# Mutational analysis of a minibinder against a YhcR N-terminal domain protein

The target was an endonuclease YhcR N-terminal domain-containing protein from Prevotella disiens, possibly represented here by a single domain. Its site combined an exposed strand, Glu126 to Phe131, with a helical surface running from Glu110 to Leu123.

Target sequence: MLTSCTKIIYEDFDPNNEQHENTEQTNNGEDKNQDEKNENVVVSVAEFIQNDYSQKSVWVKGYIVGCCYQNIKNAVWTPPFPYDTSILLADEPGETDSKKVIAIQLKTKEDKETLGLHSNPQLYNEEIKFFGKKQKYLGIWGIKE

Starting binder sequence: QKESAELSLEDKEGKTVLTLRKSKNGSKYYMALYDSKGKPSLEIRLSREEAKKFVKRFEKRGKFSSENAKKALKLLSQ

This is the structural model for those sequences.
Amino acid sequence: MLTSCTKIIYEDFDPNNEQHENTEQTNNGEDKNQDEKNENVVVSVAEFIQNDYSQKSVWVKGYIVGCCYQNIKNAVWTPPFPYDTSILLADEPGETDSKKVIAIQLKTKEDKETLGLHSNPQLYNEEIKFFGKKQKYLGIWGIKE
Amino acid sequence: QKESAELSLEDKEGKTVLTLRKSKNGSKYYMALYDSKGKPSLEIRLSREEAKKFVKRFEKRGKFSSENAKKALKLLSQ
């Protein structure tokens, strides 16, 4: 059974992992039926910041320009990257203006292992699309899982 | 499936964990990860070497079978 790759995460806690049971402070489990029919829509980071995506998920495309912990003031824009708990996405590689980025929460162990810049510094300035709804995270706009 | 090659890597239960497809000009790979509901939730553009690293890492962590890993690594060696 261990070989099943189900996304059941057992969360231990440290700053790299903000698992608490996110009691659906907004949602009852995962089947809030906000529609995923928008999974073909891809927007830029600037478009994501400018428009209301709080009720419908969209794909946001950008470059991974840093990592962050707790608040955008703690952003790290250049190596070495100390955090796997969030990444910052921008329309241009090498961006360091916090007003031009969004923050992506990496909540599952799989996402931290795959996209976290501490574990994967080679992803710095690489292109990604990430699917989700717009909400405040780390003091800026972003996507929480 | 589209005309370009796309490889789906599945867990032991047959559920898609990730897909790999070559970019149109062949210089990069798109790796899409799937959530527990079977929907893609992220896609990252990777060099061949980075894609190999992720495939090996996922295999080592038991995310999919060695047979799937072998197929993926063979594709990435072309």
């Amino acid at each position: 059974m261990l070989t099943s790759c189900t996304k059941i995460i057992y969360e231990d806690f440290d700053p790299n992992n903000e698992q608490h049971e996110n009691t659906e402070q907004t949602n009852n489990g995962e089947d809030k039926n906000q529609d995923e029919k928008n999974e073909n829509v891809v927007v830029s980071v600037a478009e994501f910041i400018q428009n209301d995506y709080s009720q419908k998920s969209v794909w946001v495309k950008g470059y991974i320009v840093g990592c962050c912990y707790q608040n955008i003031k703690n952003a790290v824009w250049t190596p070495p990257f100390p955090y796997d708990t969030s990444i910052l996405l921008a329309d241009e590689p090498g961006e360091t203006d916090s007003k031009k980025v969004i923050a992506i929460q990496l909540k599952t162990k799989e996402d931290k292992e795959t996209l976290g810049l501490h574990s994967n510094p080679q992803l710095y300035n690489e292109e990604i699309k990430f699917f989700g709804k717009k909400q405040k995270y780390l003091g800026i706009w972003g996507i929480k899982e | 499936q589209k005309e370009s090659a796309e490889l789906s890597l599945e867990d032991k239960e047959g559920k898609t964990v990730l897909t790999l497809r070559k970019s149109k000009n062949g210089s990069k790979y798109y790796m899409a990860l799937y959530d527990s509901k079977g929907k893609p939730s992220l896609e990252i553009r990777l060099s061949r070497e980075e894609a190999k690293k992720f495939v090996k890492r996922f295999e080592k962590r038991g995310k999919f079978s060695s047979e799937n890993a072998k197929k993926a690594l063979k594709l990435l060696s072309q």

The 78-residue binder initially paired its fourth strand with the target strand and laid its first helix against the helical surface. Each round mutated the best design so far, called the template. All structures and changes in binding were computed, not measured. Below, residues numbered above 78 belong to the target, and the others belong to the binder unless stated.

## Round 1: R57Q+G62S

Helix residue Arg57 hydrogen-bonded to the backbone of Glu113, while loop residue Gly62 had no persistent contact. With both mutations introduced, predicted binding weakened greatly. The variant could not be placed reliably on the target. Glutamine may have been too short for the bond, or the loop may have needed glycine's flexibility.

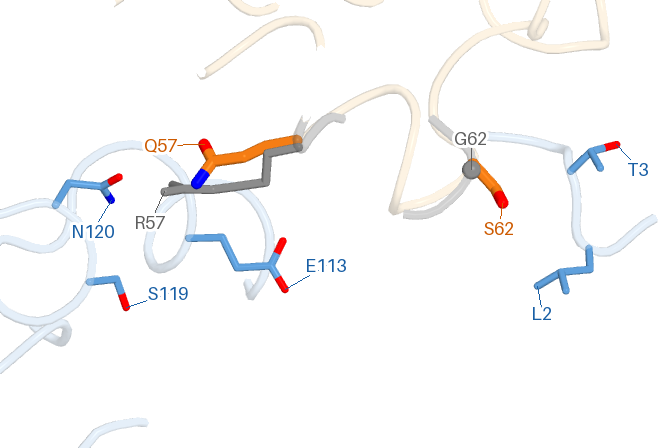
R57Q+G62S overlaid on the earlier pose near Glu113 and Asn120, with old side chains gray, new ones orange and target residues blue. These views use one predicted model apiece and draw its polar contacts as dashes; a bond that most other predictions lack is treated as absent in the text.

## Round 2: E13L+R45L

Loop residue Glu13 made no lasting contact, whereas Arg45, on the fourth strand, met Glu127 through backbone pairing, packing and a salt bridge. In simulations, the variant bound far less favorably than the template. No dependable pose emerged. Leucine cannot form a salt bridge, a plausible but unisolated cause.

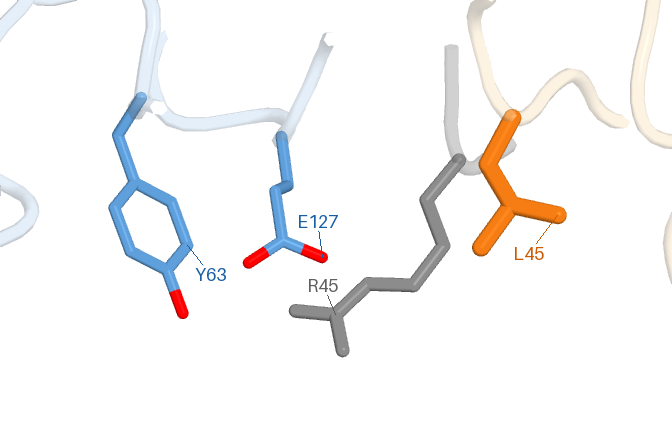
R45L beside target Tyr63 and Glu127.

## Round 3: S36D+I44A

Ser36 lay in a loop without stable contacts, and strand residue Ile44 rested against Leu123. The pair was predicted to weaken binding severely. The pose was again uncertain; alanine may have left a hydrophobic gap, although the added aspartate could also have contributed.

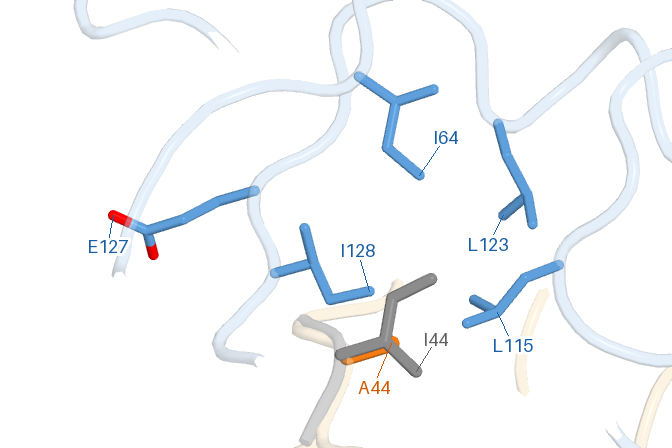
I44A overlaid on the earlier pose near Leu115, Leu123 and Ile128.

## Round 4: K39V

Loop residue Lys39 had no consistent partner on the target. The computed result of K39V was poorer binding. Valine found no partner either, but the binder shifted, bringing Ile44 against Ile128 and costing Arg45 its packing on Glu127. Contacts at the mutated position did not explain the decline.

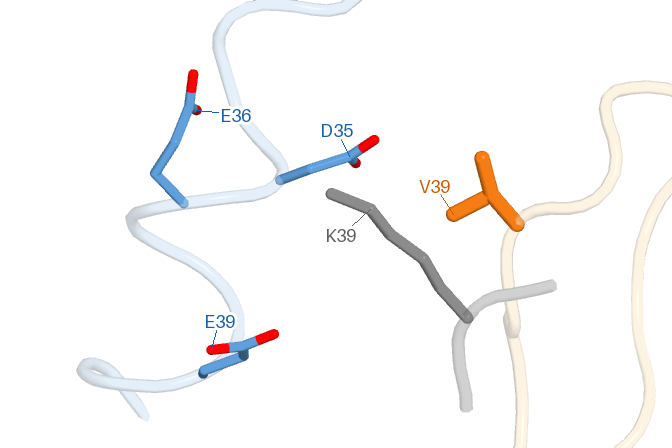
K39V with target Asp35, Glu36 and Glu39.

## Round 5: L33F+D35V

Leu33, on the third strand, only grazed Thr114, and loop residue Asp35 held no contact. When both were replaced, modelled binding fell sharply. No trustworthy pose was obtained, so crowding by the larger phenylalanine remained a conjecture.

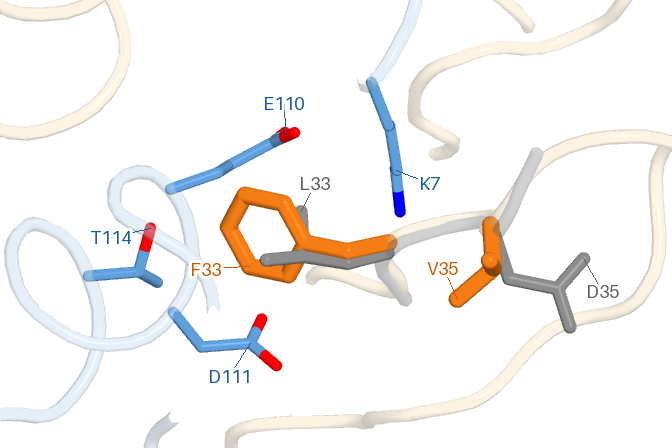
L33F+D35V overlaid on the earlier pose near Glu110, Asp111 and Thr114.

## Round 6: S41Y

Ser41, on the fourth strand, contributed only backbone pairing with Phe131. The simulated S41Y variant bound far more favorably and became the template. Tyrosine kept that pairing, packed against Asp111 and Phe130, and hydrogen-bonded to Asp111. As the pose adjusted, Leu42 reached Ile128, and Ile44 exchanged Leu123 for Leu115 and Ile128. The ring probably covered surface that serine could not reach, while its hydroxyl suited the acidic neighbor.

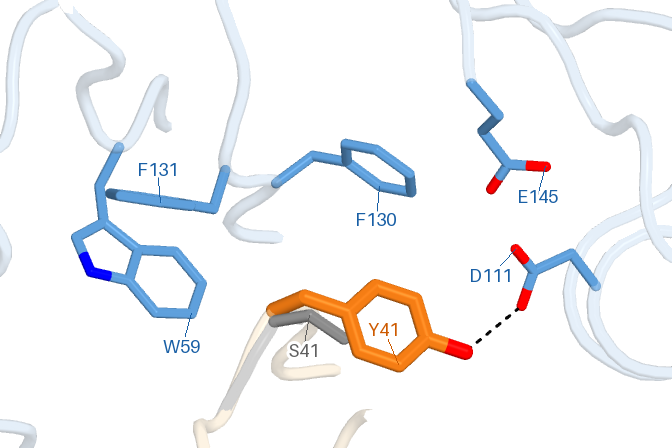
S41Y near Asp111, Phe130 and Phe131, with the old binder overlaid on the new pose.

## Round 7: R61L

Helix residue Arg61 lay against Glu113 and formed a salt bridge with it. R61L was predicted to weaken binding greatly. Leucine settled against Lys109 and Glu110 instead, and the shifted binder lost the Ile44 contact with Leu115 and the Glu50 hydrogen bond to Gln122. New packing apparently could not replace a positive charge on this acidic helix.

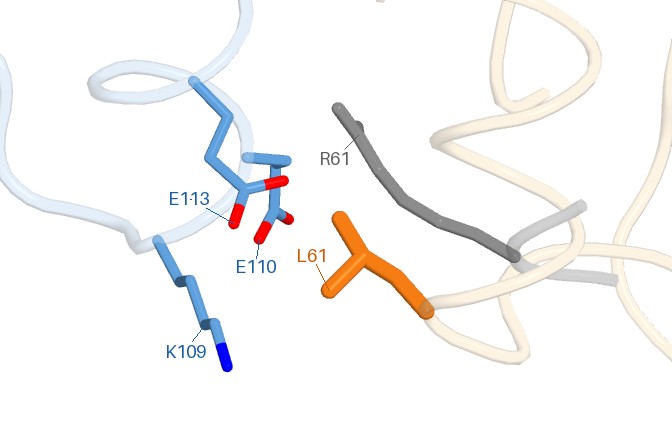
R61L with Lys109, Glu110 and Glu113.

## Round 8: T16M+Y41F

Loop residue Thr16 had no regular contact, while Tyr41 packed on Asp111 and Phe130 and hydrogen-bonded to the former. The predicted outcome was poorer binding. Met16 gained no contact, and Phe41 preserved the packing and backbone pairing but lacked the bond to Asp111. This suggested a role for the hydroxyl, though T16M was not tested separately.

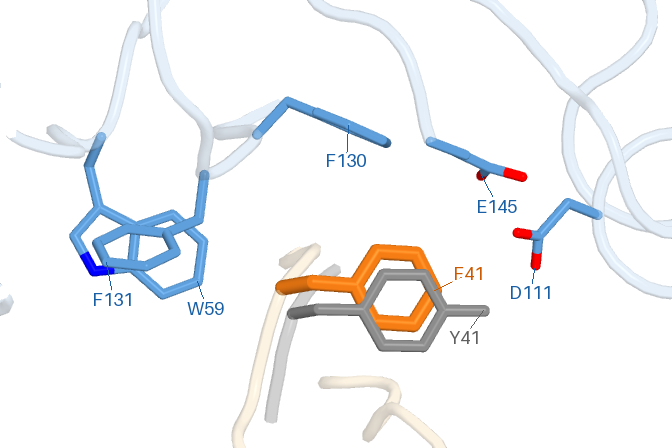
Y41F with Asp111, Phe130 and Phe131.

## Round 9: E10P+R45Q

Glu10, on the first strand, had no stable partner, and Arg45 still engaged Glu127. With these mutations in place, predicted binding weakened. Pro10 made no contact, and Gln45 merely brushed Glu127, losing the salt bridge and backbone pairing. Either those losses or proline's disturbance of a strand could have been responsible.

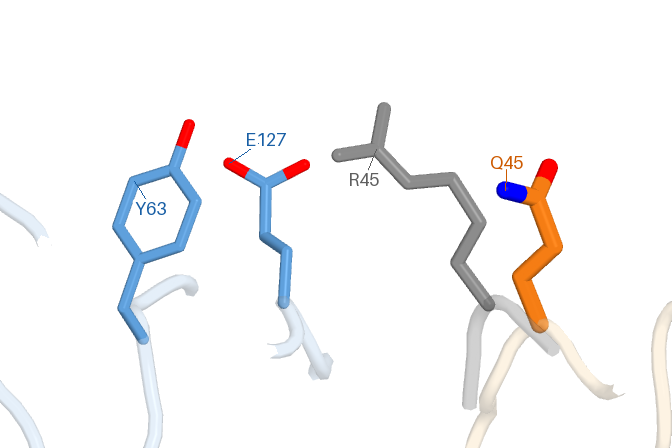
R45Q beside target Tyr63 and Glu127.

## Round 10: L42N+R61K

Strand residue Leu42 contacted Leu115, Ile128 and Phe130, and Arg61 formed its salt bridge with Glu113. In simulations, the variant bound about as favorably as the template, which was retained. Asn42 touched only Phe130, Ile44 moved from Leu115 to Leu123, and Lys61 kept the salt bridge. Charge therefore seemed to matter more at position 61 than bulk did at 42.

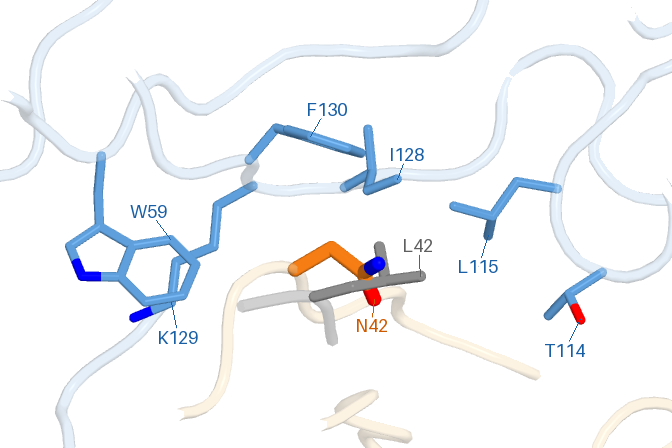
L42N with Leu115, Ile128 and Phe130.

## Round 11: Q1S+Y41V

The terminal Gln1 had no lasting contact, whereas Tyr41 spanned Asp111 and Phe130. The pair was predicted to weaken binding substantially. Ser1 remained unengaged, and Val41 retained only backbone pairing with Phe131. The larger decline than in round 8 was consistent with the ring contributing alongside the hydroxyl.

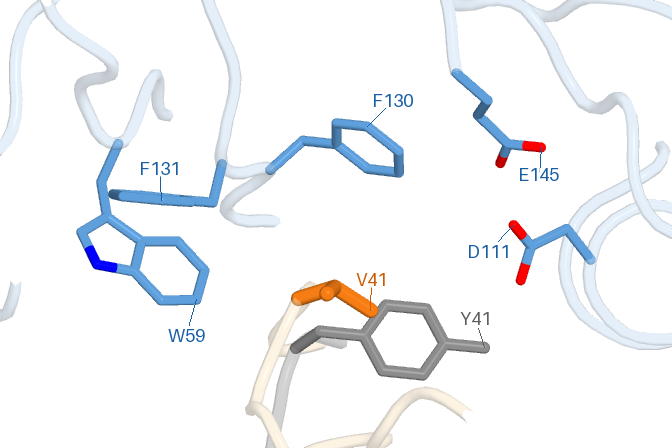
Y41V with Asp111, Phe130 and Phe131.

## Round 12: Y41F+R57L

Tyr41 hydrogen-bonded to Asp111, and Arg57 to the Glu113 backbone. The computed verdict was much poorer binding. Phe41 still packed, but both bonds disappeared, Leu57 only skimmed Glu113 and Thr114, and Glu50 moved near the like-charged Glu126. Since Y41F cost less in round 8, losing Arg57 probably added to the penalty.

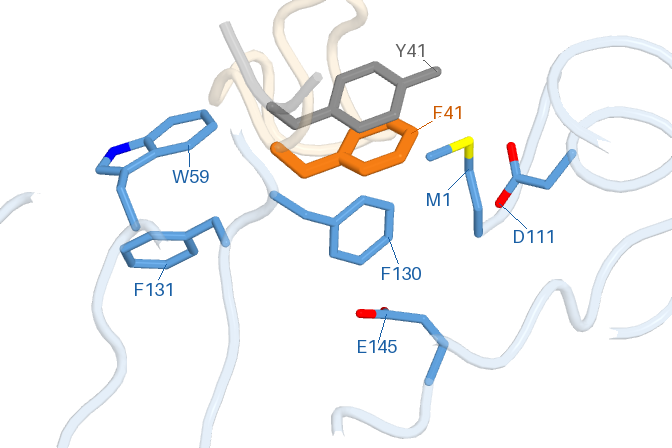
Y41F with target Trp59, Asp111 and Phe130.

## Round 13: K2S

Lys2, near the amino terminus, had no persistent contact. With serine introduced, predicted binding stayed about the same, and the template stood. Serine was equally unengaged. The Glu50 bond to Gln122 lapsed as the pose shifted, suggesting that it contributed little.

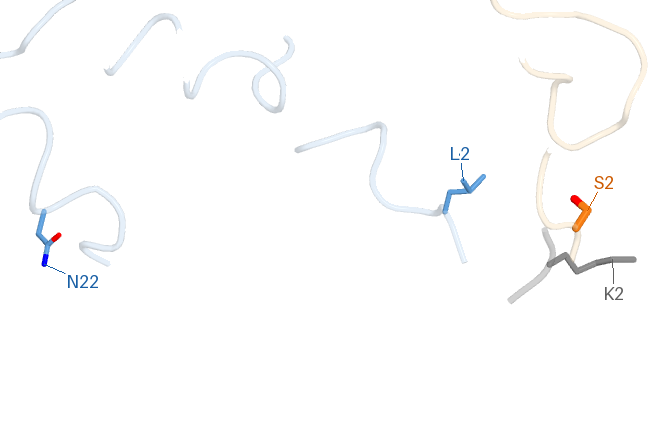
K2S with target Leu2 and Asn22.

## Round 14: E6L

Loop residue Glu6 lightly touched target Cys5, Thr6 and Lys7. The simulated variant bound about as well as the template and was not adopted. Leucine brushed target Ile8 and Ile9 instead, and such glancing contacts presumably counted for little.

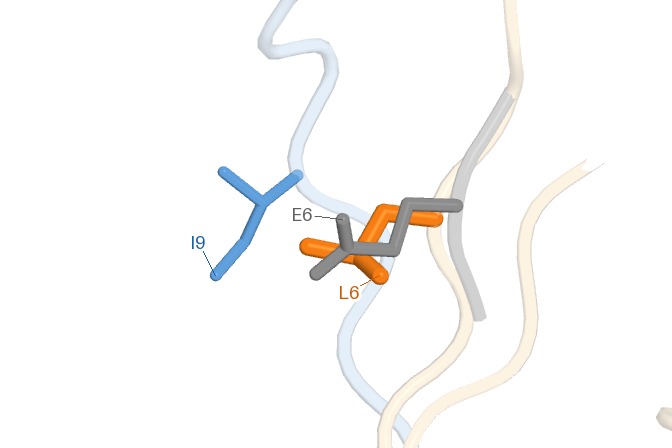
E6L near target Ile9, with the old binder overlaid on the new pose.

## Round 15: R45Y+R61Y

Arg45 and Arg61 formed salt bridges with Glu127 and Glu113, respectively. Replacing both was predicted to weaken binding greatly. Tyr45 kept only backbone pairing, and Tyr61 only packing on Glu113. Neutral rings appeared to be poor substitutes opposite these carboxylates, though the individual costs were unresolved.

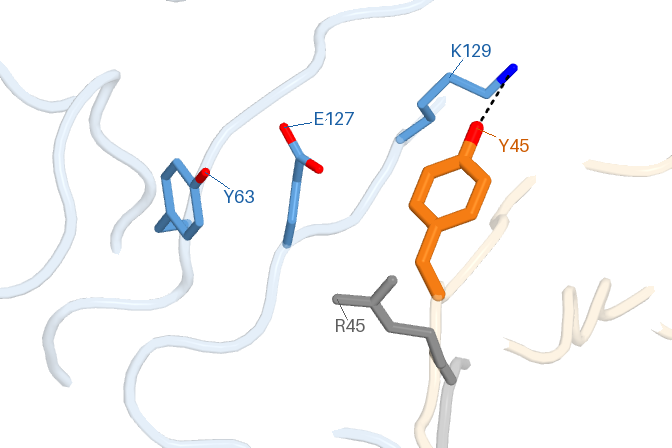
R45Y with target Tyr63, Glu127 and Lys129.

## Round 16: L42A+E50T

Leu42 lay against Leu115, Ile128 and Phe130, while helix residue Glu50 packed on and hydrogen-bonded to Gln122. The predicted result was improved binding, and this variant became the template. Ala42 retained Phe130, and Thr50 still packed on Gln122. In the shifted pose, Leu33 reached Leu115, Ile44 regained Leu123, and Lys28 formed a salt bridge with Glu126. A smaller side chain may have let the binder reseat, and removing an acid may have eased its approach to Glu126, but neither mutation was isolated.

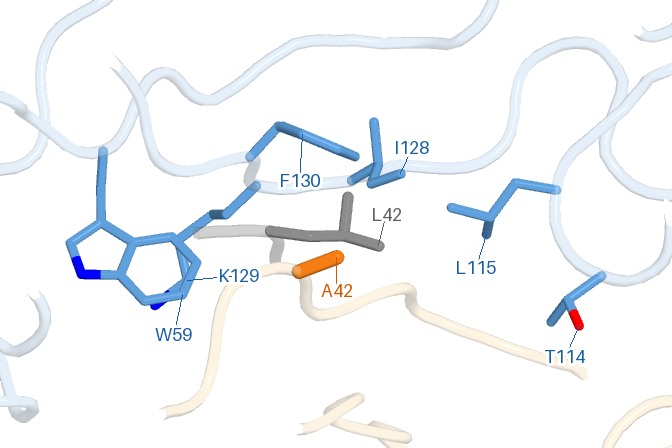
L42A with Leu115, Ile128 and Phe130.

## Round 17: M31Y+L33T

On the third strand, Met31 grazed Thr114, and Leu33 now packed against Leu115. Once both were mutated, modelled binding dropped steeply. Tyr31 still only grazed Thr114, Thr33 lost contact, and Phe58 lost its packing on Thr114. Threonine was probably too short and polar for Leu115, although tyrosine might also have disturbed the fold.

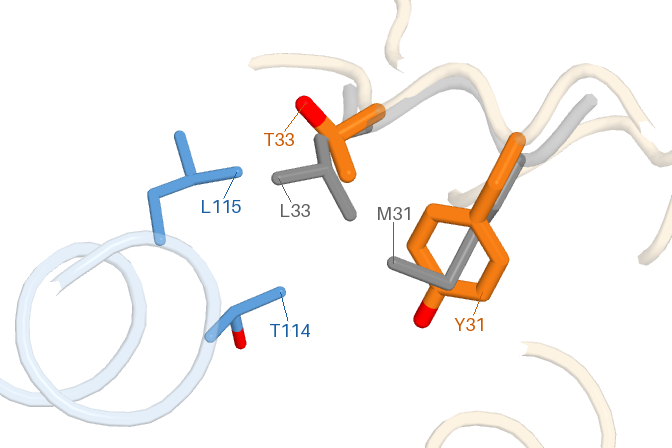
M31Y+L33T with Thr114 and Leu115.

## Round 18: K60R

Helix residue Lys60 had no steady partner on the target. In simulations, K60R bound about as favorably as the template, which was kept. Arginine likewise made no contact, fitting a conservative exchange outside the interface.

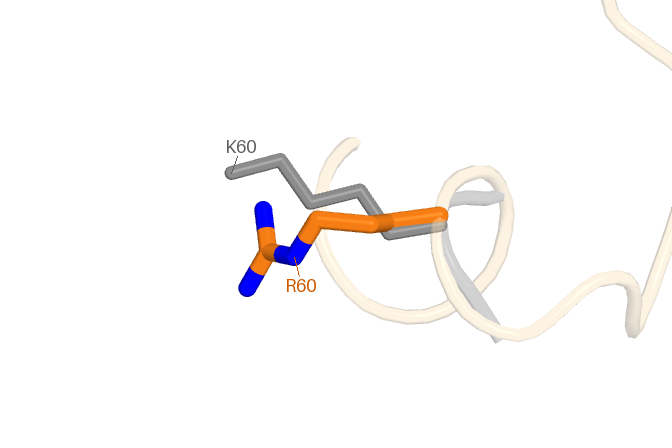
K60R, with the old binder overlaid on the new pose and no target residue close enough to draw.

## Round 19: R45S+F54R

Arg45 engaged Glu127, and helix residue Phe54 packed against Thr114, Asn120 and Leu123. The pair was predicted to weaken binding. Ser45 preserved only backbone pairing. Arg54 still packed on Thr114 and hydrogen-bonded to its backbone and to Asn120, but left Leu123. These bonds apparently did not offset the lost salt bridge and hydrophobic packing.

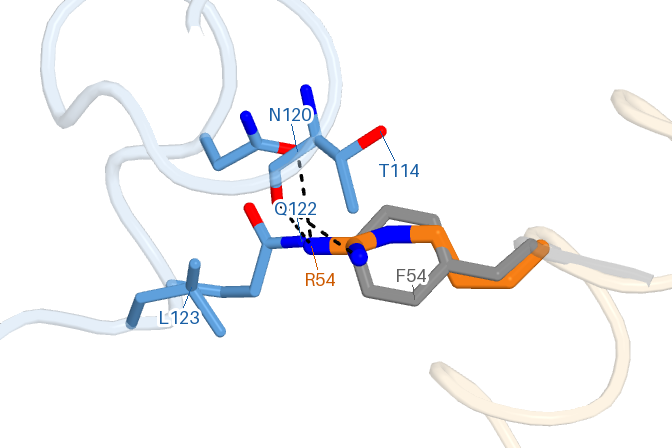
F54R near Thr114, Asn120 and Leu123, with the old binder overlaid on the new pose.

## The final design and the preferences of the site

The best design, from round 16, carried S41Y+L42A+E50T. It was predicted to bind far better than the starting design, with a confidently modelled interface.

Final binder sequence: QKESAELSLEDKEGKTVLTLRKSKNGSKYYMALYDSKGKPYAEIRLSRETAKKFVKRFEKRGKFSSENAKKALKLLSQ

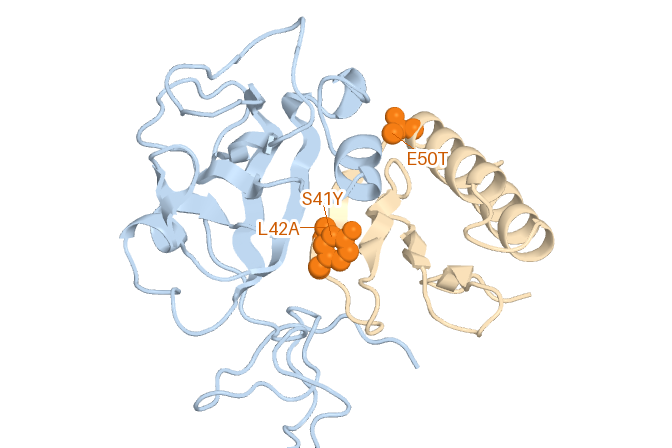
The final complex, with the target pale blue, the binder pale orange and side chains that differ from the start as orange spheres.

The predictions favored a binder strand paired with Glu127, Lys129 and Phe131, carrying tyrosine at position 41 to cover Phe130 and hydrogen-bond to Asp111. Hydrophobic Leu33, Ile44 and Phe54 together covered Leu115, Leu123 and Ile128, although their mutations were tested only in pairs. Position 42 needed little bulk, and alanine there was favored together with neutral threonine at 50.

Around this core, the predictions favored positive side chains facing the target's acids: arginine at 45 for Glu127, and arginine or lysine at 61 for Glu113, with Arg57 bonding to the Glu113 backbone. Lys28, Lys63 and Glu43 supplied further salt bridges, to Glu126, Glu110 and Lys129, but were never varied. The changes to avoid were neutralizing positions 45, 57 or 61, removing the hydroxyl or ring of Tyr41, shortening Leu33 or Ile44, and placing valine at 39.